Designing a nanobody against GTNG_1419

A tyrosine sits in a loop of the Geobacillus UPF0346 protein GTNG_1419, near a histidine and several acidic residues. This loop and the neighbouring helices form the site considered here.

Target sequence: MEKSFYRYLLRFRHGYEEDPVVRFANGAYDDHGFPKGSADYEELSGYLELNGDYLESMVIFDELWEQFLHET

Starting nanobody: QVQLVESGGGVVQTGDSLMLSCTVSGHDFRIEASGWFRQTPRKQREFVAAIRSIADSTIYGNSVKGRFTVSRDNAKNMVYLRMNSLKPEDTAVYFCAVQVVPGPQIRGPEDFDYWGQGTQVTVSS

Backbone model:
């Protein structure tokens, strides 16, 4: 049962290197400051806007967040 | 049943542009990714490009990056591949494919669930 967005995101780490979703997952994995235990959309969104150099666009985060909610 | 039909293939000259289309029909569930692969008689099927449902994120094979563009039109159930600056090395049968089983990974042909029959593209010197 996926109760953490971070754990859900880590499932996407493998694939083509240029895939923006793969880059997001690996960027978050490598980011020691990532709020790994957060289940709060506003906290995660705010963090990524300021610190998410590895995230190509916030639309990617928003759509992955919606998939996470529907799978849990 | 899901059906994929490619169109737009043909014979062109080096440097030309061509647009391939793929009609995706017969599905009643979300397409997670759409992609294009190509194959020549002497080689394994090569990844060309893909587009995810997630933010329409695009992925390109190294040999086509900067020259090809993948896109889709959900209202029309169409997937497109615009090919610019074509080279003789781009000569191949081009296949459209879709991933419908939810999964996080796009690694290669094994991750795609339905395939078209292919359309020939031939680029003359």
């Amino acid at each position: 049962m996926e109760k953490s967005f971070y754990r859900y995101l880590l499932r996407f780490r493998h694939g083509y290197e240029e895939d923006p979703v793969v880059r997001f997952a690996n960027g978050a994995y490598d980011d020691h400051g990532f709020p790994k235990g957060s289940a709060d959309y506003e906290e995660l969104s705010g963090y990524l806007e300021l610190n998410g150099d590895y995230l190509e666009s916030m639309v990617i985060f928003d759509e992955l967040w919606e998939q996470f909610l529907h799978e849990t | 049943q899901v059906q994929l039909v490619e169109s737009g293939g043909g014979v062109v000259q080096t440097g030309d542009s061509l647009m391939l289309s793929c009609t995706v029909s017969g599905h009643d569930f979300r397409i997670e990714a759409s992609g294009w692969f190509r194959q020549t008689p002497r080689k394994q099927r090569e990844f060309v490009a893909a587009i995810r449902s997630i933010a329409d994120s695009t992925i390109y094979g190294n040999s086509v990056k900067g020259r090809f563009t993948v896109s889709r039109d959900n209202a029309k159930n169409m997937v497109y591949l615009r090919m610019n600056s074509l080279k003789p090395e781009d000569t191949a049968v081009y296949f459209c494919a879709v991933q419908v089983v939810p999964g996080p990974q796009i690694r290669g042909p094994e991750d795609f669930d339905y395939w078209g029959q292919g359309t020939q593209v031939t680029v003359s010197s």

All structures and outcomes here are a prediction model's reading of the interface, and none is a laboratory measurement. Numbering runs sequentially along each chain rather than following an antibody scheme. Each variant mutates the incumbent, the best design so far, and is compared with it. The starting nanobody has no reliably modelled position on the target.

1. Q: Does T58I/I106N raise predicted binding? A: It doesn't; it lowers it. The nanobody loses a hydroxyl in CDR2 and gains a polar amide in CDR3. Neither design docks reliably, so contacts cannot explain the decline. The starting design remains the incumbent.

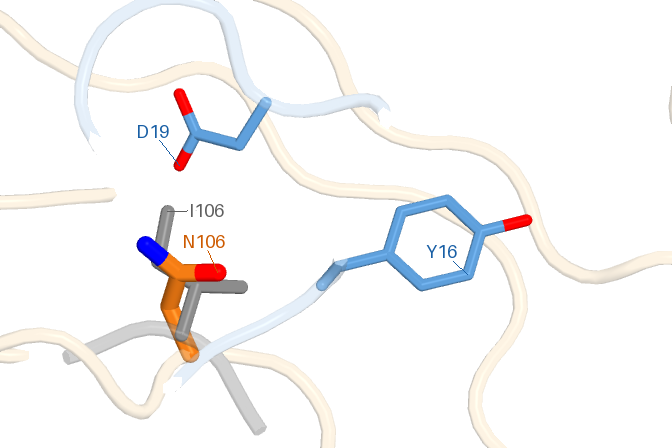
I106N near the target's Tyr16 and Asp19, with the old side chain gray, the new one orange and target residues blue. These views use one predicted model apiece and draw its polar contacts as dashes; only those that persist from model to model count as bonds in the text.

2. Q: With I54K/G108A, is modelled binding tightened or loosened? A: Loosened, by the look of it. A positive charge replaces a hydrophobic side chain in CDR2, and CDR3 loses a flexible glycine. The placement stays uncertain, leaving no contacts to interpret, and both mutations are dropped.

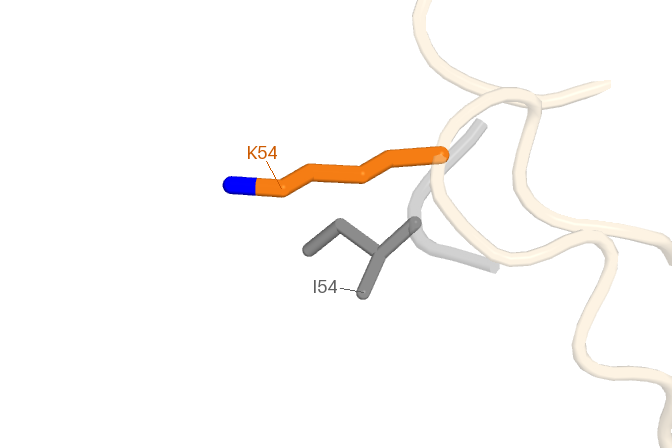
I54K, with the old binder laid onto the new pose and no target residue close enough to draw.

3. Q: How does I59D/R107S fare against the incumbent? A: It is predicted to fare worse. CDR2 gains an acid and CDR3 loses a base, which might suit the target's acidic loop poorly, but there is no dependable structure to check that against. The incumbent stays.

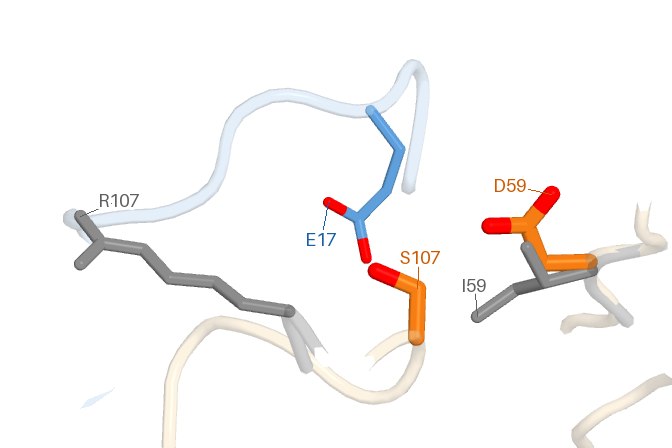
I59D/R107S with the target's Glu17, the old binder laid onto the new pose.

4. Q: How does E32Q/P102L look for binding? A: Promising: predicted binding improves, and a credible pose appears. Leu102 in CDR3 rests against the target's Phe12 and Gln67, and its backbone hydrogen-bonds to the target's Arg11. Gln32 in CDR1 only grazes that same Gln67. Replacing proline supplies a backbone NH and a longer hydrophobic side chain, which plausibly helps, though neither mutation is tested alone. This becomes the incumbent.

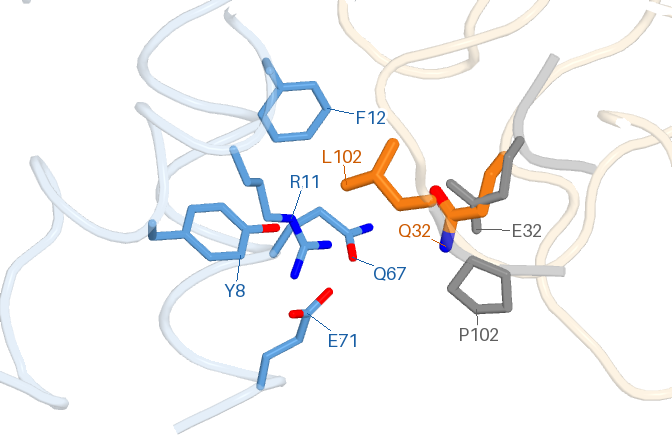
E32Q/P102L with the target's Tyr8, Arg11, Phe12, Gln67 and Glu71.

5. Q: How does S53A/R107W rate as a modification? A: Harmful to predicted binding, most likely. Ala53 in CDR2 skims the target's Glu63 as serine does, and Trp107 in CDR3 lies against the target's Tyr16 as arginine does. The nanobody's Ala55, however, loses touch with the target's Val59. The bigger ring gains no new partner, and the lost positive charge may matter beside an acidic loop. Neither mutation is kept.

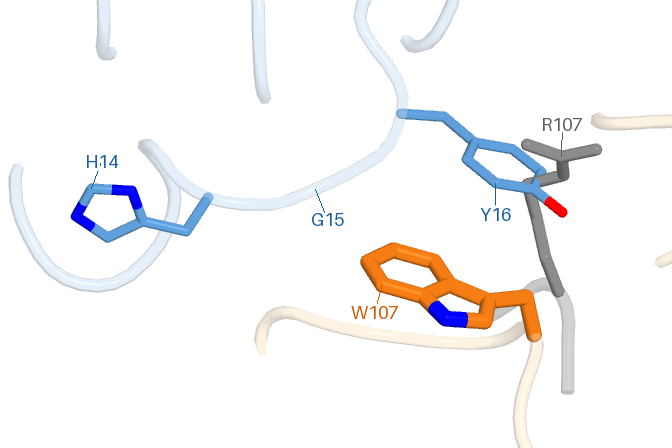
R107W beside the target's His14, Gly15 and Tyr16.

6. Q: Does S57I/V101E improve or worsen modelled binding? A: It improves it. In CDR2, Ser57 meets only the target's Pro20, whereas Ile57 also reaches its Ile60, a sensible match of hydrophobic surfaces. Position 101 in CDR3 has no lasting contact either way. The pose shifts too: the nanobody's Phe47 meets the target's Tyr16, its Ile54 trades the target's Ile60 and Glu63 for Phe12 and Gln67, and its Ala55 leaves the target's Val59. Credit cannot be divided, and both mutations enter the incumbent.

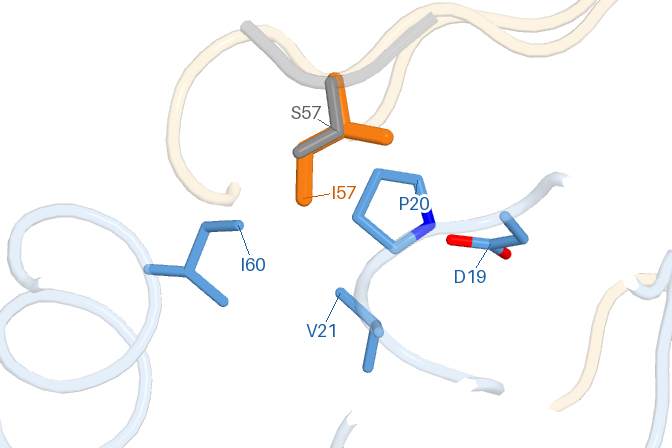
S57I among the target's Asp19, Pro20, Val21 and Ile60.

7. Q: Does A55G/Q105L raise predicted binding? A: It doesn't; it lowers it sharply. Ala55 in CDR2 touches the target's Ile60 and makes a backbone hydrogen bond to its Glu63; glycine keeps neither, perhaps through lost bulk and added flexibility. In CDR3, Leu105 exchanges glutamine's contact with the target's His14 for a backbone bond to its Asp19. As the pose moves, the nanobody's Pro104 leaves the target's Arg11, and its Glu101 nears the like-charged target residue Glu71. The variant is discarded.

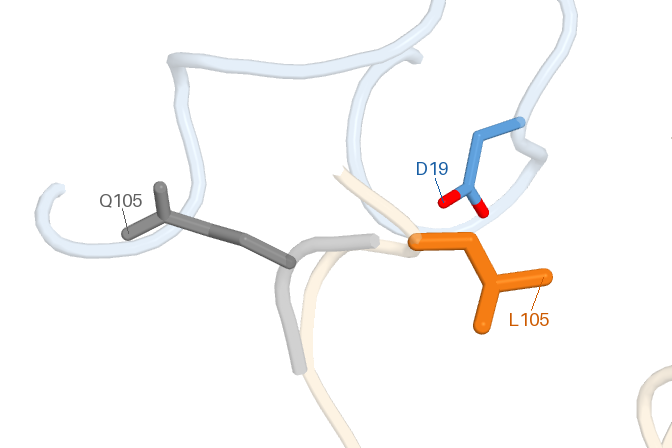
Q105L near the target's Asp19, with the old binder laid onto the new pose.

8. Q: With R30H/S53D, is modelled binding tightened or loosened? A: Loosened, it appears. Ser53 in CDR2 hydrogen-bonds to the target's Gln67 in the incumbent, but aspartate only brushes that residue and the target's Glu63, where its charge may be unwelcome. Position 30 in CDR1 stays marginal, moving from the target's His70 to Gln67. The incumbent holds.

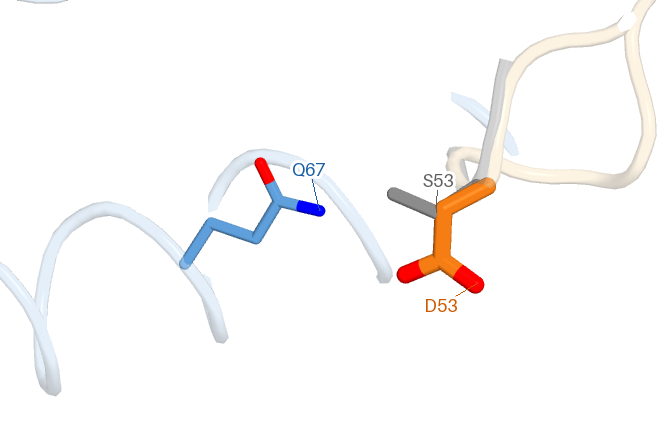
S53D beside the target's Gln67.

9. Q: How does R52K fare against the incumbent? A: Far worse, by prediction. Arg52 in CDR2 forms a salt bridge with the target's Asp19 and leans on its Val21. With lysine, the complex can no longer be placed reliably. Since this lone mutation preserves charge, arginine's reach and flat, hydrogen-bonding guanidinium group probably matter. Arginine stays.

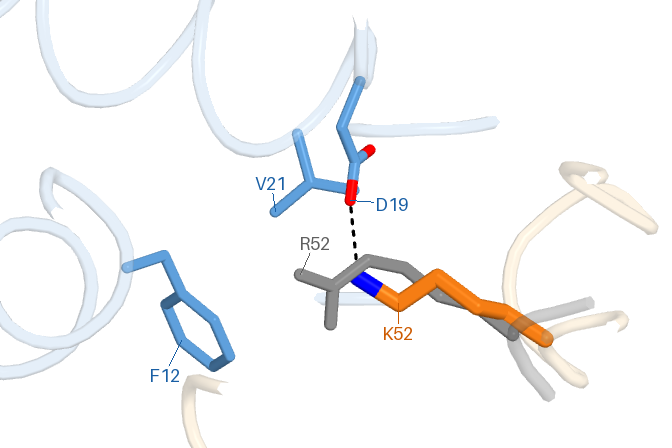
R52K with the target's Phe12, Asp19 and Val21.

10. Q: How does I59A/P104V look for binding? A: Poor; predicted binding deteriorates greatly. Ile59 in CDR2 covers the target's Tyr16 and Asp19, which alanine seems too short to reach. In CDR3, Val104 keeps proline's contact with the target's Phe12 but not with Arg11. The pose also shifts, bringing the nanobody's Gln32 into a hydrogen bond with the target's Gln67 and its Ile54 back to the target's Ile60 and Glu63. Both mutations are rejected.

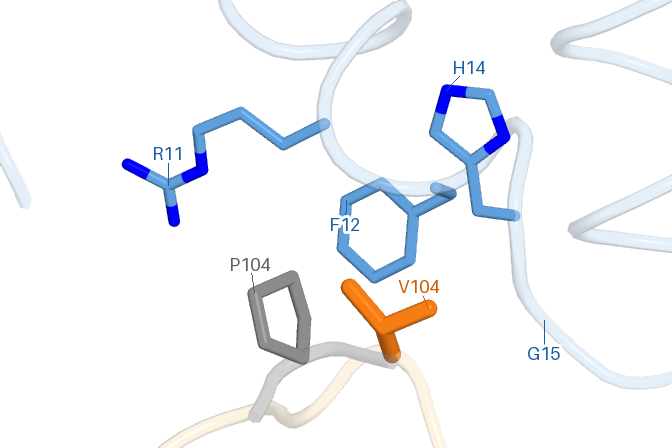
P104V with the target's Arg11, Phe12, His14 and Gly15.

11. Q: How does P104R/Q105R rate as a modification? A: Very harmful to predicted binding, most likely. In the incumbent's CDR3, Pro104 nestles against the target's Arg11 and Phe12, and Gln105 against its His14. The variant has no trustworthy pose. Long, positive side chains may crowd this patch or repel the target's Arg11. The incumbent is unchanged.

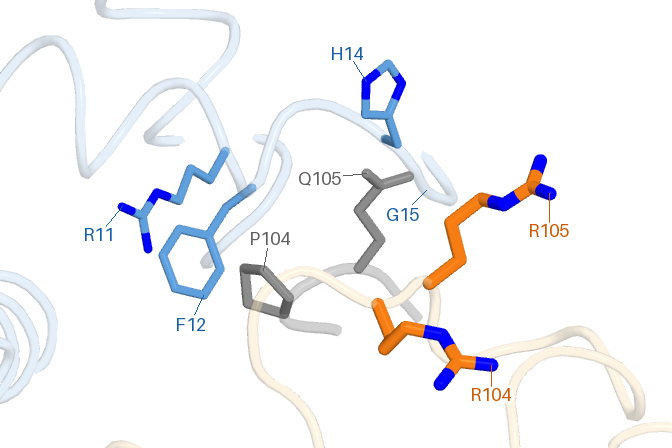
P104R/Q105R with the target's Arg11, Phe12, His14 and Gly15.

12. Q: Does R52P/R107L improve or worsen modelled binding? A: It worsens it greatly, and the docking becomes uncertain. Proline in CDR2 cannot reproduce Arg52's salt bridge to the target's Asp19. Leucine displaces the CDR3 arginine, which lies along the target's His14 and bonds through its backbone to the target's Tyr16. Losing Arg52 could alone account for the result. Neither mutation is retained.

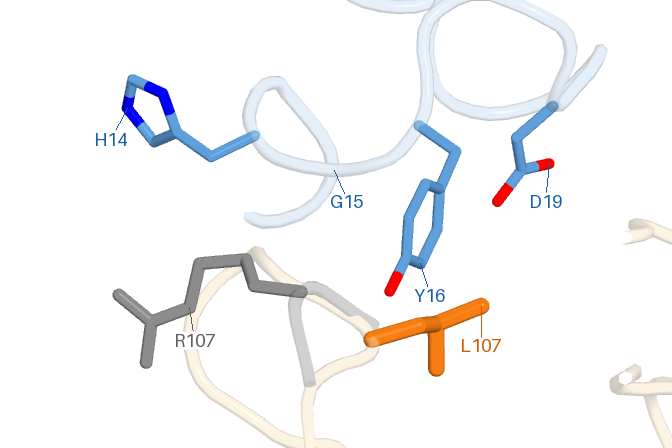
R107L with the target's His14, Gly15, Tyr16 and Asp19, the variant laid onto the earlier design's pose.

13. Q: Does R52L/R107K raise predicted binding? A: It doesn't; it lowers it steeply, leaving no credible pose. Lysine preserves the charge at nanobody position 107, but leucine at 52 offers the target's Asp19 no polar partner. With Arg52 gone, little can be learned about Lys107. Both arginines remain in the incumbent.

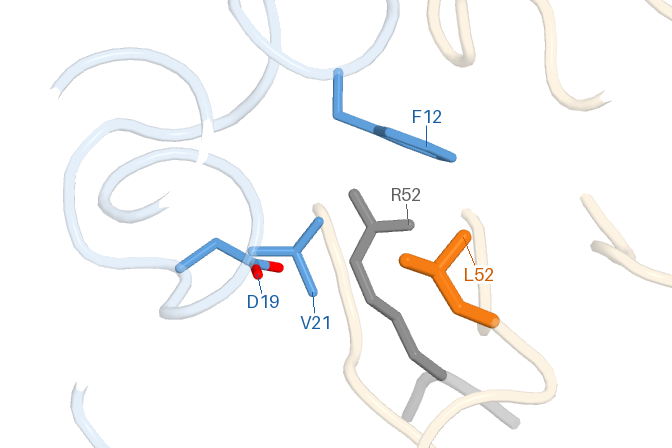
R52L with the target's Phe12, Asp19 and Val21.

14. Q: With V100P, is modelled binding tightened or loosened? A: Tightened, by the look of it. Neither residue at this CDR3 position holds a contact, so proline may act by stiffening the loop. In the shifted pose, the nanobody's Gln32 hydrogen-bonds to the target's Gln67, and its Ile54 leaves the target's Phe12 for Ile60 and Glu63. Its Phe47 and Arg52 lose the target's Tyr16 and Val21, respectively. Variant 10 shows the same rearrangement, so these contacts alone don't explain the gain. V100P joins the incumbent.

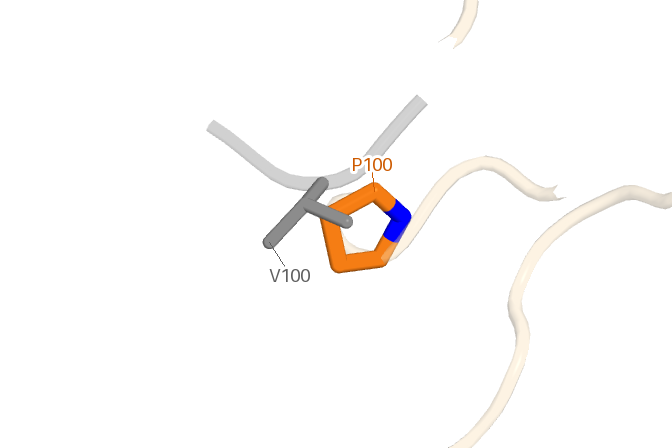
V100P, with no target residue close enough to draw.

15. Q: How does Q32N/I54T fare against the incumbent? A: It is predicted to fare far worse, with no reliable placement. Asparagine in CDR1 may be too short to keep Gln32's hydrogen bond to the target's Gln67. Ile54 in CDR2 sits against the target's helical Ile60, Glu63 and Leu64, where threonine would offer less hydrophobic surface. Either could be responsible, and both are dropped.

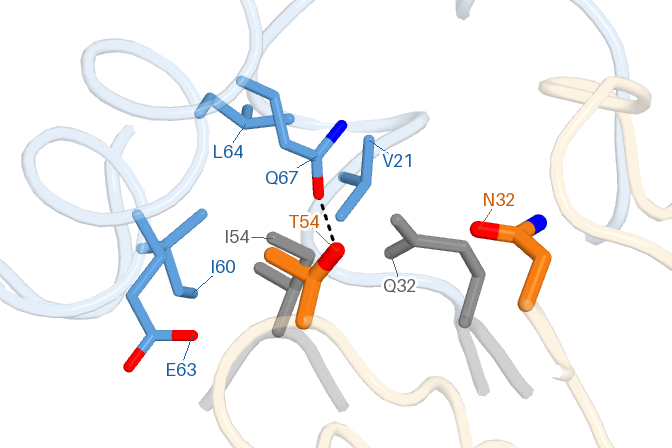
Q32N/I54T with the target's Val21, Ile60, Glu63, Leu64 and Gln67.

16. Q: How does R52H/I54Y look for binding? A: Poor; predicted binding deteriorates severely and the pose is no longer dependable. Both mutations are in CDR2. Short, mostly neutral histidine is an unlikely salt-bridge partner for the target's Asp19, and tyrosine may be too bulky for the helical patch that Ile54 occupies. The incumbent stands.

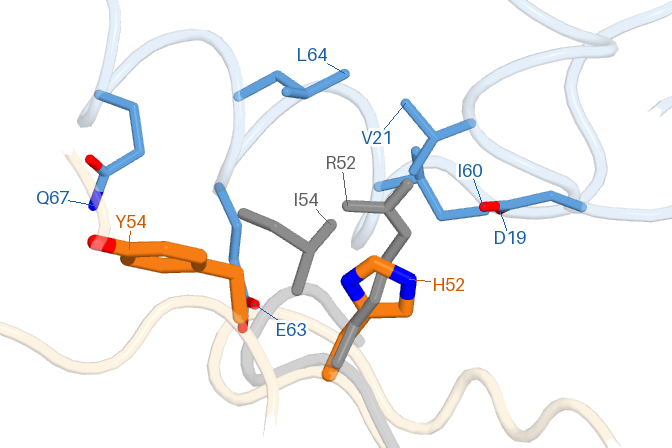
R52H/I54Y with the target's Asp19, Val21, Ile60, Glu63, Leu64 and Gln67, the variant laid onto the earlier design's pose.

The best design overall is variant 14, carrying E32Q/S57I/V100P/V101E/P102L. Its interface is confidently modelled, and it is predicted to bind far better than the start.

Final nanobody: QVQLVESGGGVVQTGDSLMLSCTVSGHDFRIQASGWFRQTPRKQREFVAAIRSIADITIYGNSVKGRFTVSRDNAKNMVYLRMNSLKPEDTAVYFCAVQPELGPQIRGPEDFDYWGQGTQVTVSS

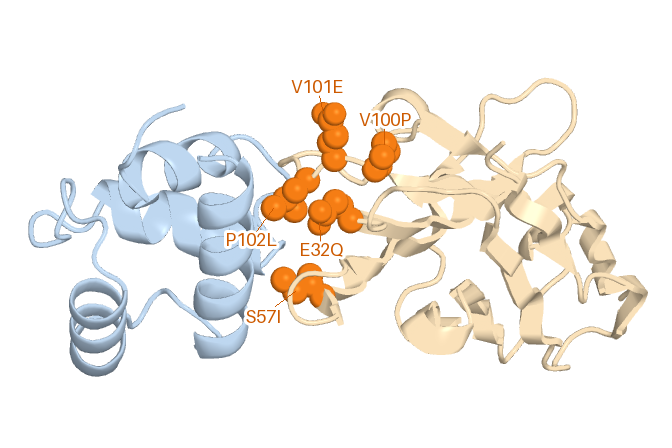
The whole final complex, with the target pale blue, the binder pale orange and side chains that differ from the start as orange spheres.

At the target's loop, the predictions favor arginine at nanobody position 52, paired with Asp19; even lysine is a poor substitute. The nanobody's Ile59 and Arg107 lie against the target's Tyr16, its Gln105 bonds to the backbone of the target's His14, and its framework Lys65, never varied, forms a salt bridge with the target's Glu18.

On the helices, they favor modest hydrophobic side chains: the nanobody's Ile54, Ala55 and Ile57 around the target's Ile60, and its Leu102 and Pro104 against the target's Phe12. The nanobody's Gln32 supplies an amide for the target's Gln67, and its Pro100 appears to help indirectly.

They disfavor replacing the nanobody's Arg52, trimming its positions 55 or 59, putting an acid at 53, a polar or bulky residue at 54, or arginines at 104 and 105. Apart from Arg52, these cautions rest on paired mutations and are less certain.